The target was the fructose-specific IIB component of a bacterial phosphotransferase system (PTS), from the Terrabacteria group. Such systems phosphorylate sugars as they import them.

Target sequence: MTKKIVAVTACIAGIAHTYMAAENLKKYAKKEGYSIKVETQGAMGLENRLSQSDIDDADVVIFAVDTTVQEADRFEGKKVYKVGTSAVVKDGKAAIDNAVAQVE

Starting nanobody: QVQLQESGGGLVQAGGSLRLSCTTSGFTPNLSFDSWFRQAPGEEREFVGAIKTRGDKTDYADSVKGRFTISRDNAKNTFYLQMNSLKTEDTAVYYCAKIEVRYSSGGHSLAYYWGQGTQVTVSS

A model of the two together, with the target as the first chain:
């Protein structure tokens, strides 16, 4: 059974870390056989916005963030794994593994 | 089509300073940022910092914050990495890169356009 991951990335500057964290999460989730959708909250605002059904269906929720997540009410009731964007850029595998371990 | 060329690498003593330059050409129609990466012997290439191609927003790796500064001269199509308080651990090949955010149905991806690299050696 494939685990479904949703994630939000947001750094203070809203540029490199936001997008590189998103790329790393996608890379390592796919390597581990998980499905993933990643919303970025960066310089262009909310992009690839997660729908409520995406969030409701998710087995794992990751906030890879250095700042406040916009529209966080969508995640009410979900267990969230929270990690800084720098850590995800440095080691996306650890971010994915730790997030999955948290919900097991 | 997008081309980048580094210059300014060399040998410098610990505690010293060095400024790298990256001359760019070509057009990226989407959001992009001008960036620096480095690769030490036996290590993976690591992010150093970036500046948004339009605007002043910058982003740095934790290991270089407060010591390195990225700036841009639009008239010369050139961006810079000012490296201060250099440490032997900063020894690496430094690459400039343009990172373009490309959008498609279902999300976005990053396209990287790399320079050839310039050696920085920090001696004790």
């Amino acid at each position: 059974m494939t685990k479904k991951i949703v994630a939000v990335t947001a750094c203070i500057a809203g540029i490199a870390h936001t997008y590189m964290a998103a790329e790393n999460l996608k890379k390592y989730a796919k390597k581990e056989g998980y499905s993933i959708k990643v919303e970025t909250q960066g310089a262009m605002g909310l992009e690839n916005r997660l729908s409520q059904s995406d969030i409701d269906d998710a087995d794992v929720v990751i906030f890879a963030v250095d700042t406040t997540v916009q529209e966080a009410d969508r995640f009410e009731g979900k267990k969230v794994y929270k990690v800084g964007t720098s850590a995800v850029v440095k080691d996306g595998k650890a971010a994915i593994d730790n997030a999955v371990a948290q919900v097991e | 089509q997008v081309q980048l060329q580094e210059s300014g690498g060399g040998l410098v003593q610990a505690g010293g300073s060095l400024r790298l330059s990256c001359t760019t050409s070509g057009f990226t129609p989407n959001l992009s940022f001008d960036s620096w990466f480095r690769q030490a012997p036996g290590e993976e290439r690591e992010f150093v910092g970036a500046i948004k191609t339009r605007g002043d927003k910058t982003d740095y790796a934790d290991s270089v914050k407060g010591r390195f500064t990225i700036s841009r001269d639009n008239a010369k199509n050139t961006f810079y990495l000012q490296m201060n308080s250099l440490k032997t651990e900063d020894t690496a090949v430094y690459y400039c890169a343009k990172i373009e955010v490309r959008y498609s149905s279902g999300g976005h991806s990053l396209a990287y356009y790399w320079g050839q690299g310039t050696q920085v050696t920090v001696s004790s």

The site centred on a target helix carrying Ala16, His17, Tyr19, Met20, Glu23 and Lys26. Ala13 and Ile15 lay in the loop before it, and Ala43, Met44 and Glu47 in another loop. Numbering is sequential along each chain and follows no antibody scheme.

All structures and binding outcomes here were computed predictions, and none was measured in an experiment. Each candidate made one change to the current lead, initially the starting nanobody.

## Candidate 1: L110V

L110V, in the binder's CDR3 loop, scored below the current lead. Leu110 had rested against the target's Tyr19, Met20 and Glu23. Valine is also hydrophobic but shorter, so it may not have reached across that patch, although the modelled complex was too uncertain to tell.

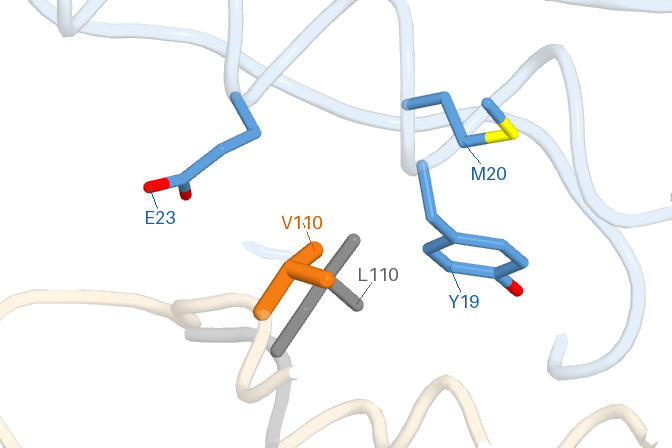
L110V beside target Tyr19, Met20 and Glu23, with the old side chain gray, the new one orange and target residues blue. Each close-up shows one of several predicted models, with close polar atoms joined by dashes; the description keeps to bonds found in a majority of the models.

## Candidate 2: L110P

With L110P, the design scored far below the current lead. No reliable binding arrangement emerged. Proline lacks leucine's reach and also constrains the backbone, which may have bent CDR3 away from the target helix.

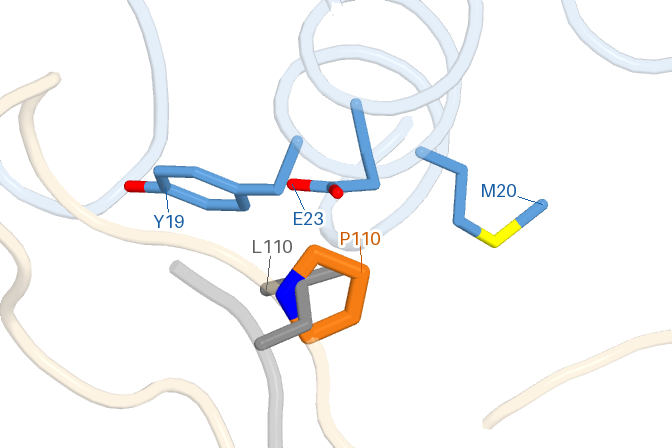
L110P with target Tyr19, Met20 and Glu23.

## Candidate 3: D59T

The CDR2 change D59T scored far below the current lead. Asp59 had nestled against target Ala13, Ile15, Ala16 and His17, hydrogen bonding to the backbone of Ala16 and His17 and to the His17 side chain. A carboxylate suits the start of a helix, where backbone NH groups need partners. Neutral threonine probably could not fill that role, and the variant could not be placed with confidence.

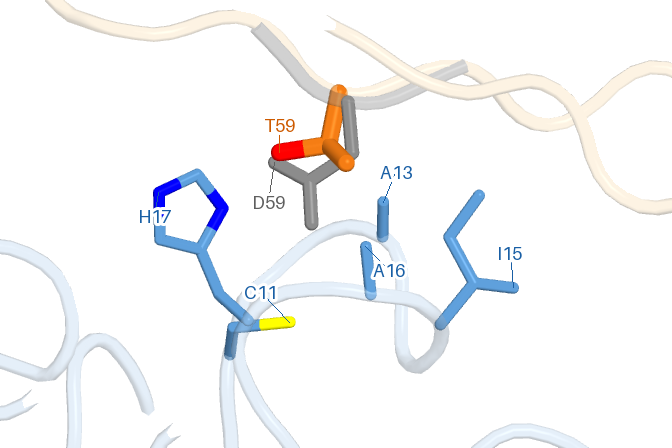
D59T laid onto the earlier design's pose, near target Ala13, Ile15, Ala16 and His17.

## Candidate 4: L110K

L110K scored far below the current lead. Lysine might in principle have paired with target Glu23, but no dependable complex was predicted. A charge was probably unwelcome where leucine had covered the target's Tyr19 and Met20.

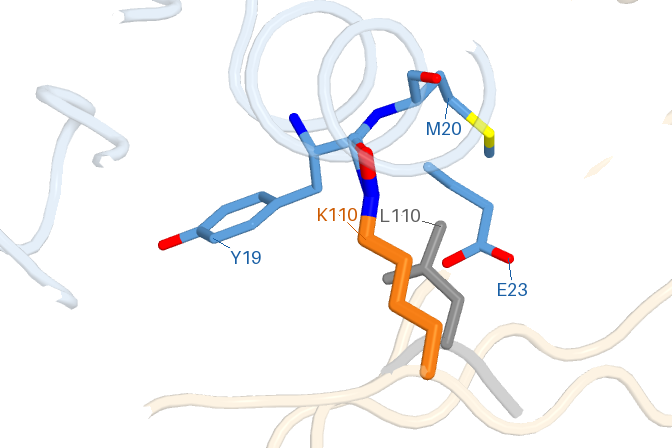
L110K next to target Tyr19, Met20 and Glu23.

## Candidate 5: F33Y

In CDR1, F33Y put the score far below that of the current lead. Phe33 had lain against target Ile15, Ala16 and Tyr19. Tyrosine adds only a hydroxyl, which may have lacked room or a hydrogen bond partner in this largely nonpolar spot. The variant's own contacts remained uncertain.

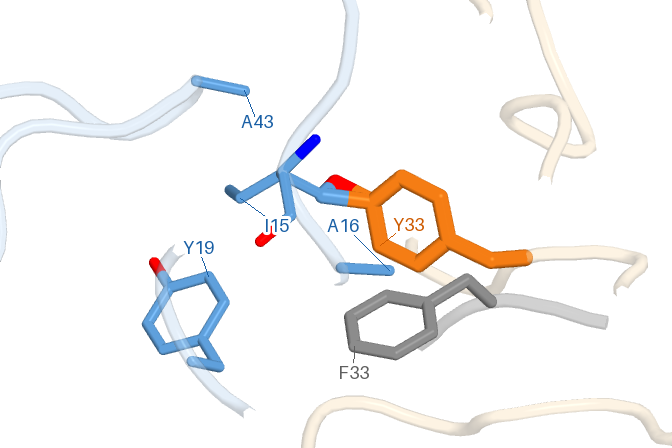
F33Y among target Ile15, Ala16, Tyr19 and Ala43.

## Candidate 6: V101M

V101M, in CDR3, scored below the current lead. Val101 had pressed against target Tyr19. The longer, more flexible methionine may have fitted that space poorly, though there was no trustworthy pose to confirm it.

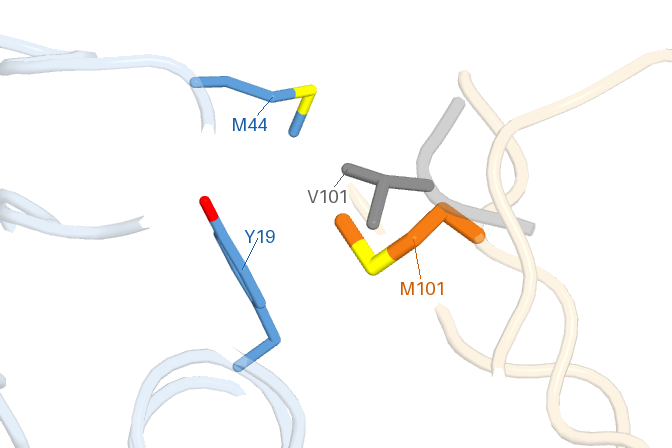
V101M with target Tyr19 and Met44.

## Candidate 7: A50F

The candidate carrying A50F in CDR2 scored far below the current lead. Ala50 had only grazed target Ile15 and Ala16, but light contact need not mean spare room. The variant had no convincing placement, perhaps because the ring crowded the start of the target helix.

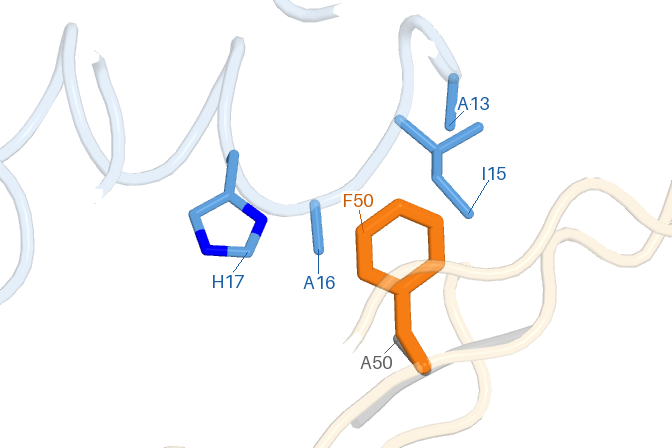
A50F overlaid on the earlier design's pose, with target Ala13, Ile15, Ala16 and His17.

## Candidate 8: L110H

L110H scored far below the current lead. Its position on the target was unresolved, but a flat, polar ring seemed a poor substitute for leucine against target Tyr19 and Met20. Valine had cost less than proline, lysine or histidine, suggesting that this position wanted an aliphatic side chain with leucine's reach.

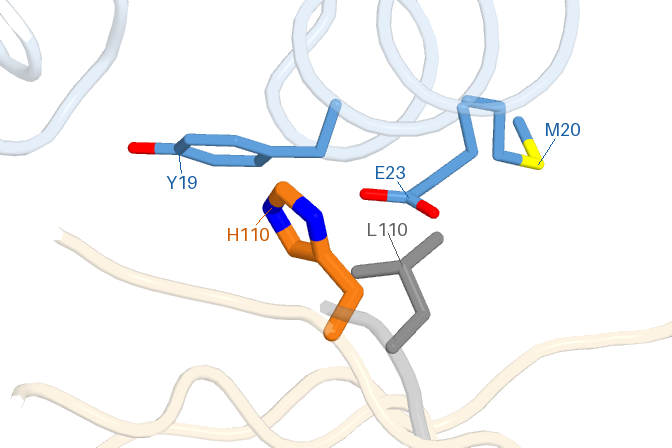
L110H beside target Tyr19, Met20 and Glu23.

## Candidate 9: I51F

I51F, in CDR2, scored below the current lead. Ile51 had made only marginal contact with target Ile15, and the variant gave no reliable complex, so contacts did not explain the result. The larger ring may have disturbed the binder's own packing.

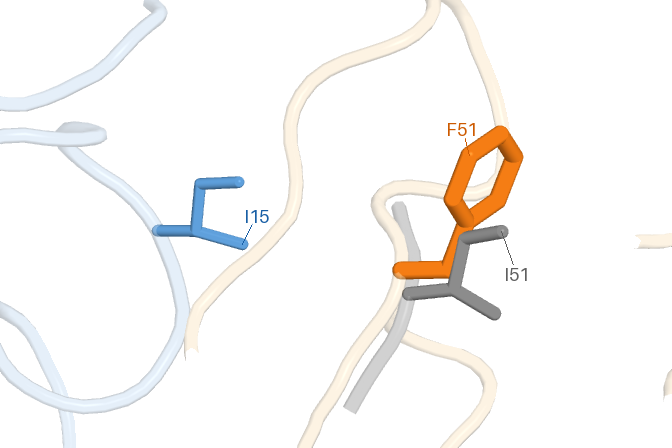
I51F near target Ile15.

## Candidate 10: Y103R

The CDR3 change Y103R scored above the current lead and was carried forward. Tyr103 had hydrogen bonded to target Glu47, whereas Arg103 formed a salt bridge with it. The binder's His108 also gained packing and a hydrogen bond with Glu47. Pairing opposite charges probably helped settle CDR3 against this target loop.

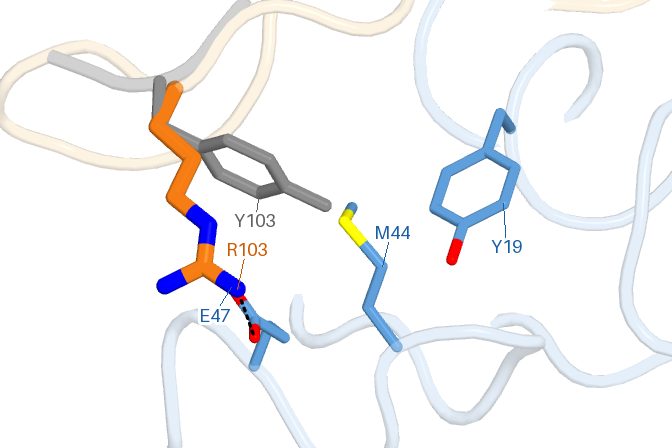
Y103R with target Tyr19, Met44 and Glu47.

## Candidate 11: H108V

H108V, also in CDR3, scored above the current lead and was kept alongside Y103R. His108 had touched target Met44 and Glu47. Valine gave up Met44 and the hydrogen bond to Glu47, but lay against both Tyr19 and Glu47, and its backbone still bonded to target Lys26.

Elsewhere, binder Arg103 reached target Met44, while binder Leu31 left Tyr19. A compact nonpolar group beside the tyrosine ring was apparently worth more than the lost hydrogen bond.

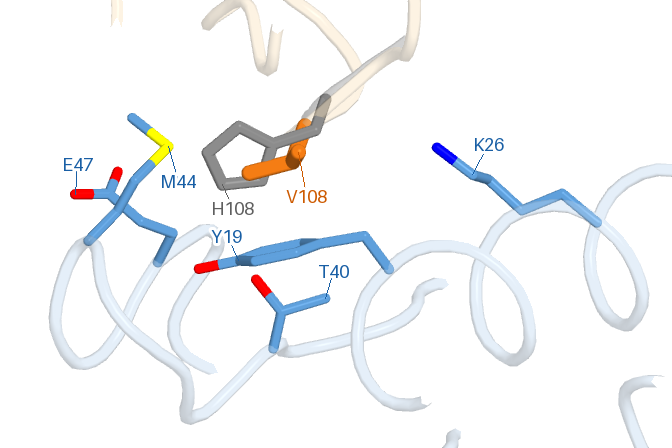
H108V among target Tyr19, Lys26, Met44 and Glu47.

## Candidate 12: V108G

V108G scored below the current lead. Glycine lost valine's packing against target Tyr19 and Glu47 and only brushed Lys26, which now bonded to the backbone of binder Gly107. Farther away, binder Asp59 lost its hydrogen bond to the target's Ala16 backbone. Valine had probably both filled space and steadied the loop.

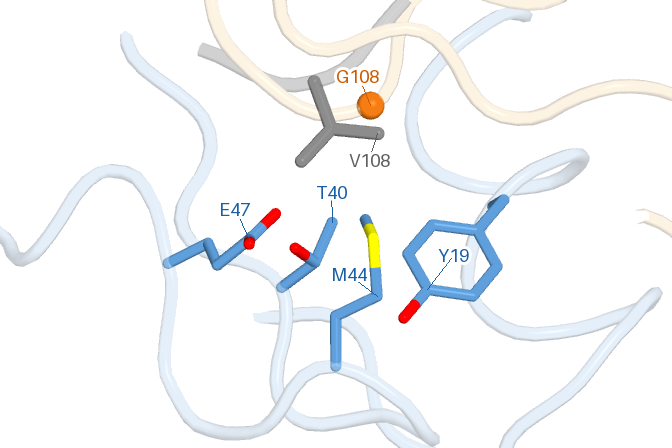
V108G with target Tyr19, Thr40, Met44 and Glu47.

## Candidate 13: V101T

With V101T, the design scored below the current lead. Threonine touched target Tyr19 and Met44 just as valine had, so the contacts alone offered no explanation. The two have similar shapes, and the likely cost was a hydroxyl replacing a methyl in hydrophobic surroundings.

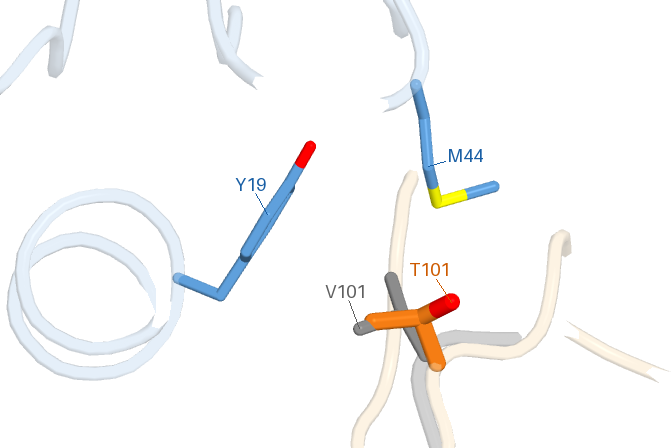
V101T beside target Tyr19 and Met44.

## Candidate 14: K52L

K52L, in CDR2, scored about level with the current lead and was not kept. Lys52 had leaned on target Ile15, which leucine scarcely reached. The binder's Leu31 regained target Tyr19 and its Ser104 and Ser105 hydrogen bonded to target Lys26, but its Val101 and Arg103 lost target Met44. These gains and losses may have cancelled.

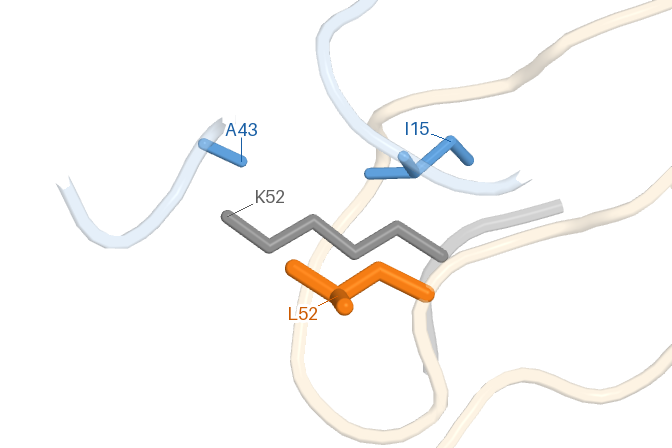
K52L near target Ile15 and Ala43.

## Candidate 15: L31F

The CDR1 change L31F scored far above the current lead and joined Y103R/H108V. Leu31 had by then been resting on target Met44 alone, while Phe31 spanned Tyr19, Ala43 and Met44. The broad aromatic ring probably filled the space between the target's helix and loop more completely.

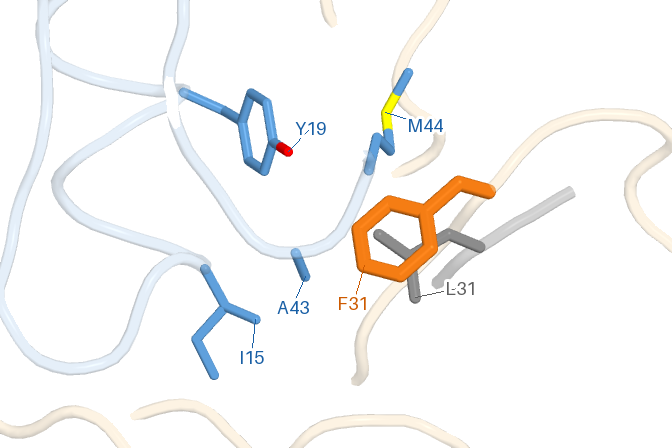
L31F among target Ile15, Tyr19, Ala43 and Met44.

## Candidate 16: F33I

F33I scored far below the current lead. Phe33 had sat against target Ala16, whereas isoleucine met Ile15 instead. Together with F33Y, this suggested that the position needed a flat ring without a polar tip, and that being hydrophobic was not enough.

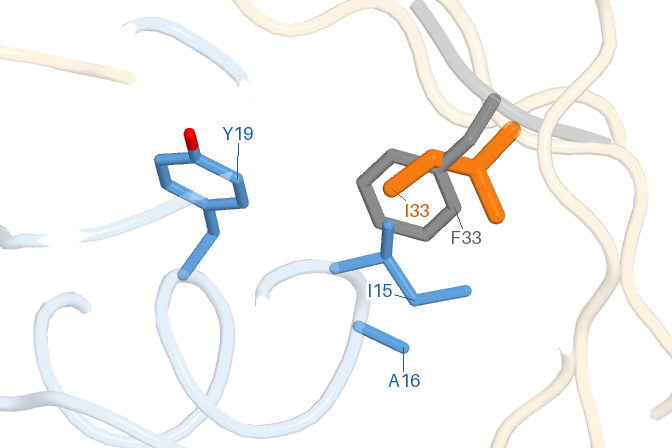
F33I with target Ile15, Ala16 and Tyr19.

## The final design

The best design was candidate 15, carrying L31F/Y103R/H108V. It scored far above the starting nanobody, and its interface was predicted with confidence.

Final sequence: QVQLQESGGGLVQAGGSLRLSCTTSGFTPNFSFDSWFRQAPGEEREFVGAIKTRGDKTDYADSVKGRFTISRDNAKNTFYLQMNSLKTEDTAVYYCAKIEVRRSSGGVSLAYYWGQGTQVTVSS

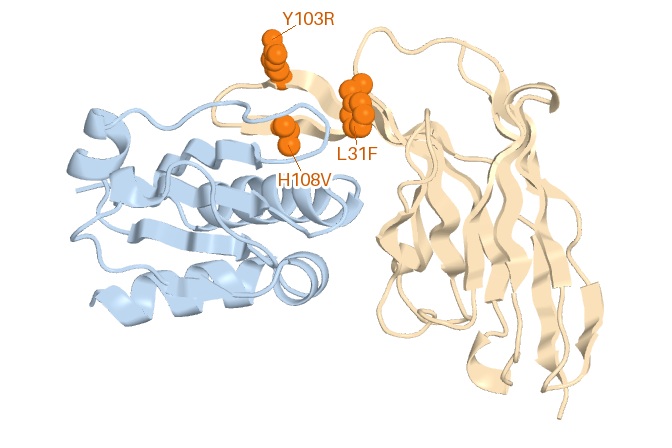
The whole final complex, with the target pale blue, the binder pale orange and the L31F/Y103R/H108V side chains as orange spheres.

## What this target wanted

The predictions favored nonpolar side chains of the right size around the target's Tyr19, Met20 and Met44. On the binder, that meant an aromatic ring at 31, compact valines at 101 and 108, and leucine at 110. At the start of the target helix they favored binder Phe33 against Ala16 and binder Asp59 bonding to Ala16 and His17.

Among the polar contacts, they favored a positive charge at binder position 103, opposite target Glu47. The final model also had hydrogen bonds from binder Ser104 and Ser105 to target Lys26, binder Gly106 to the target's Val38 backbone, and binder Tyr112 to target Glu23, while framework Phe47 covered target Ala16, His17 and Met20. These five binder positions were never varied, so their preferences remained untested.

The predictions argued against replacing the binder's Asp59 with threonine, adding bulk at 50, 51 or 101, adding a hydroxyl at 33 or 101, and removing the ring at 33 or the side chain at 108. At 110, they disfavored a shorter side chain and, more strongly, proline or a polar or charged one.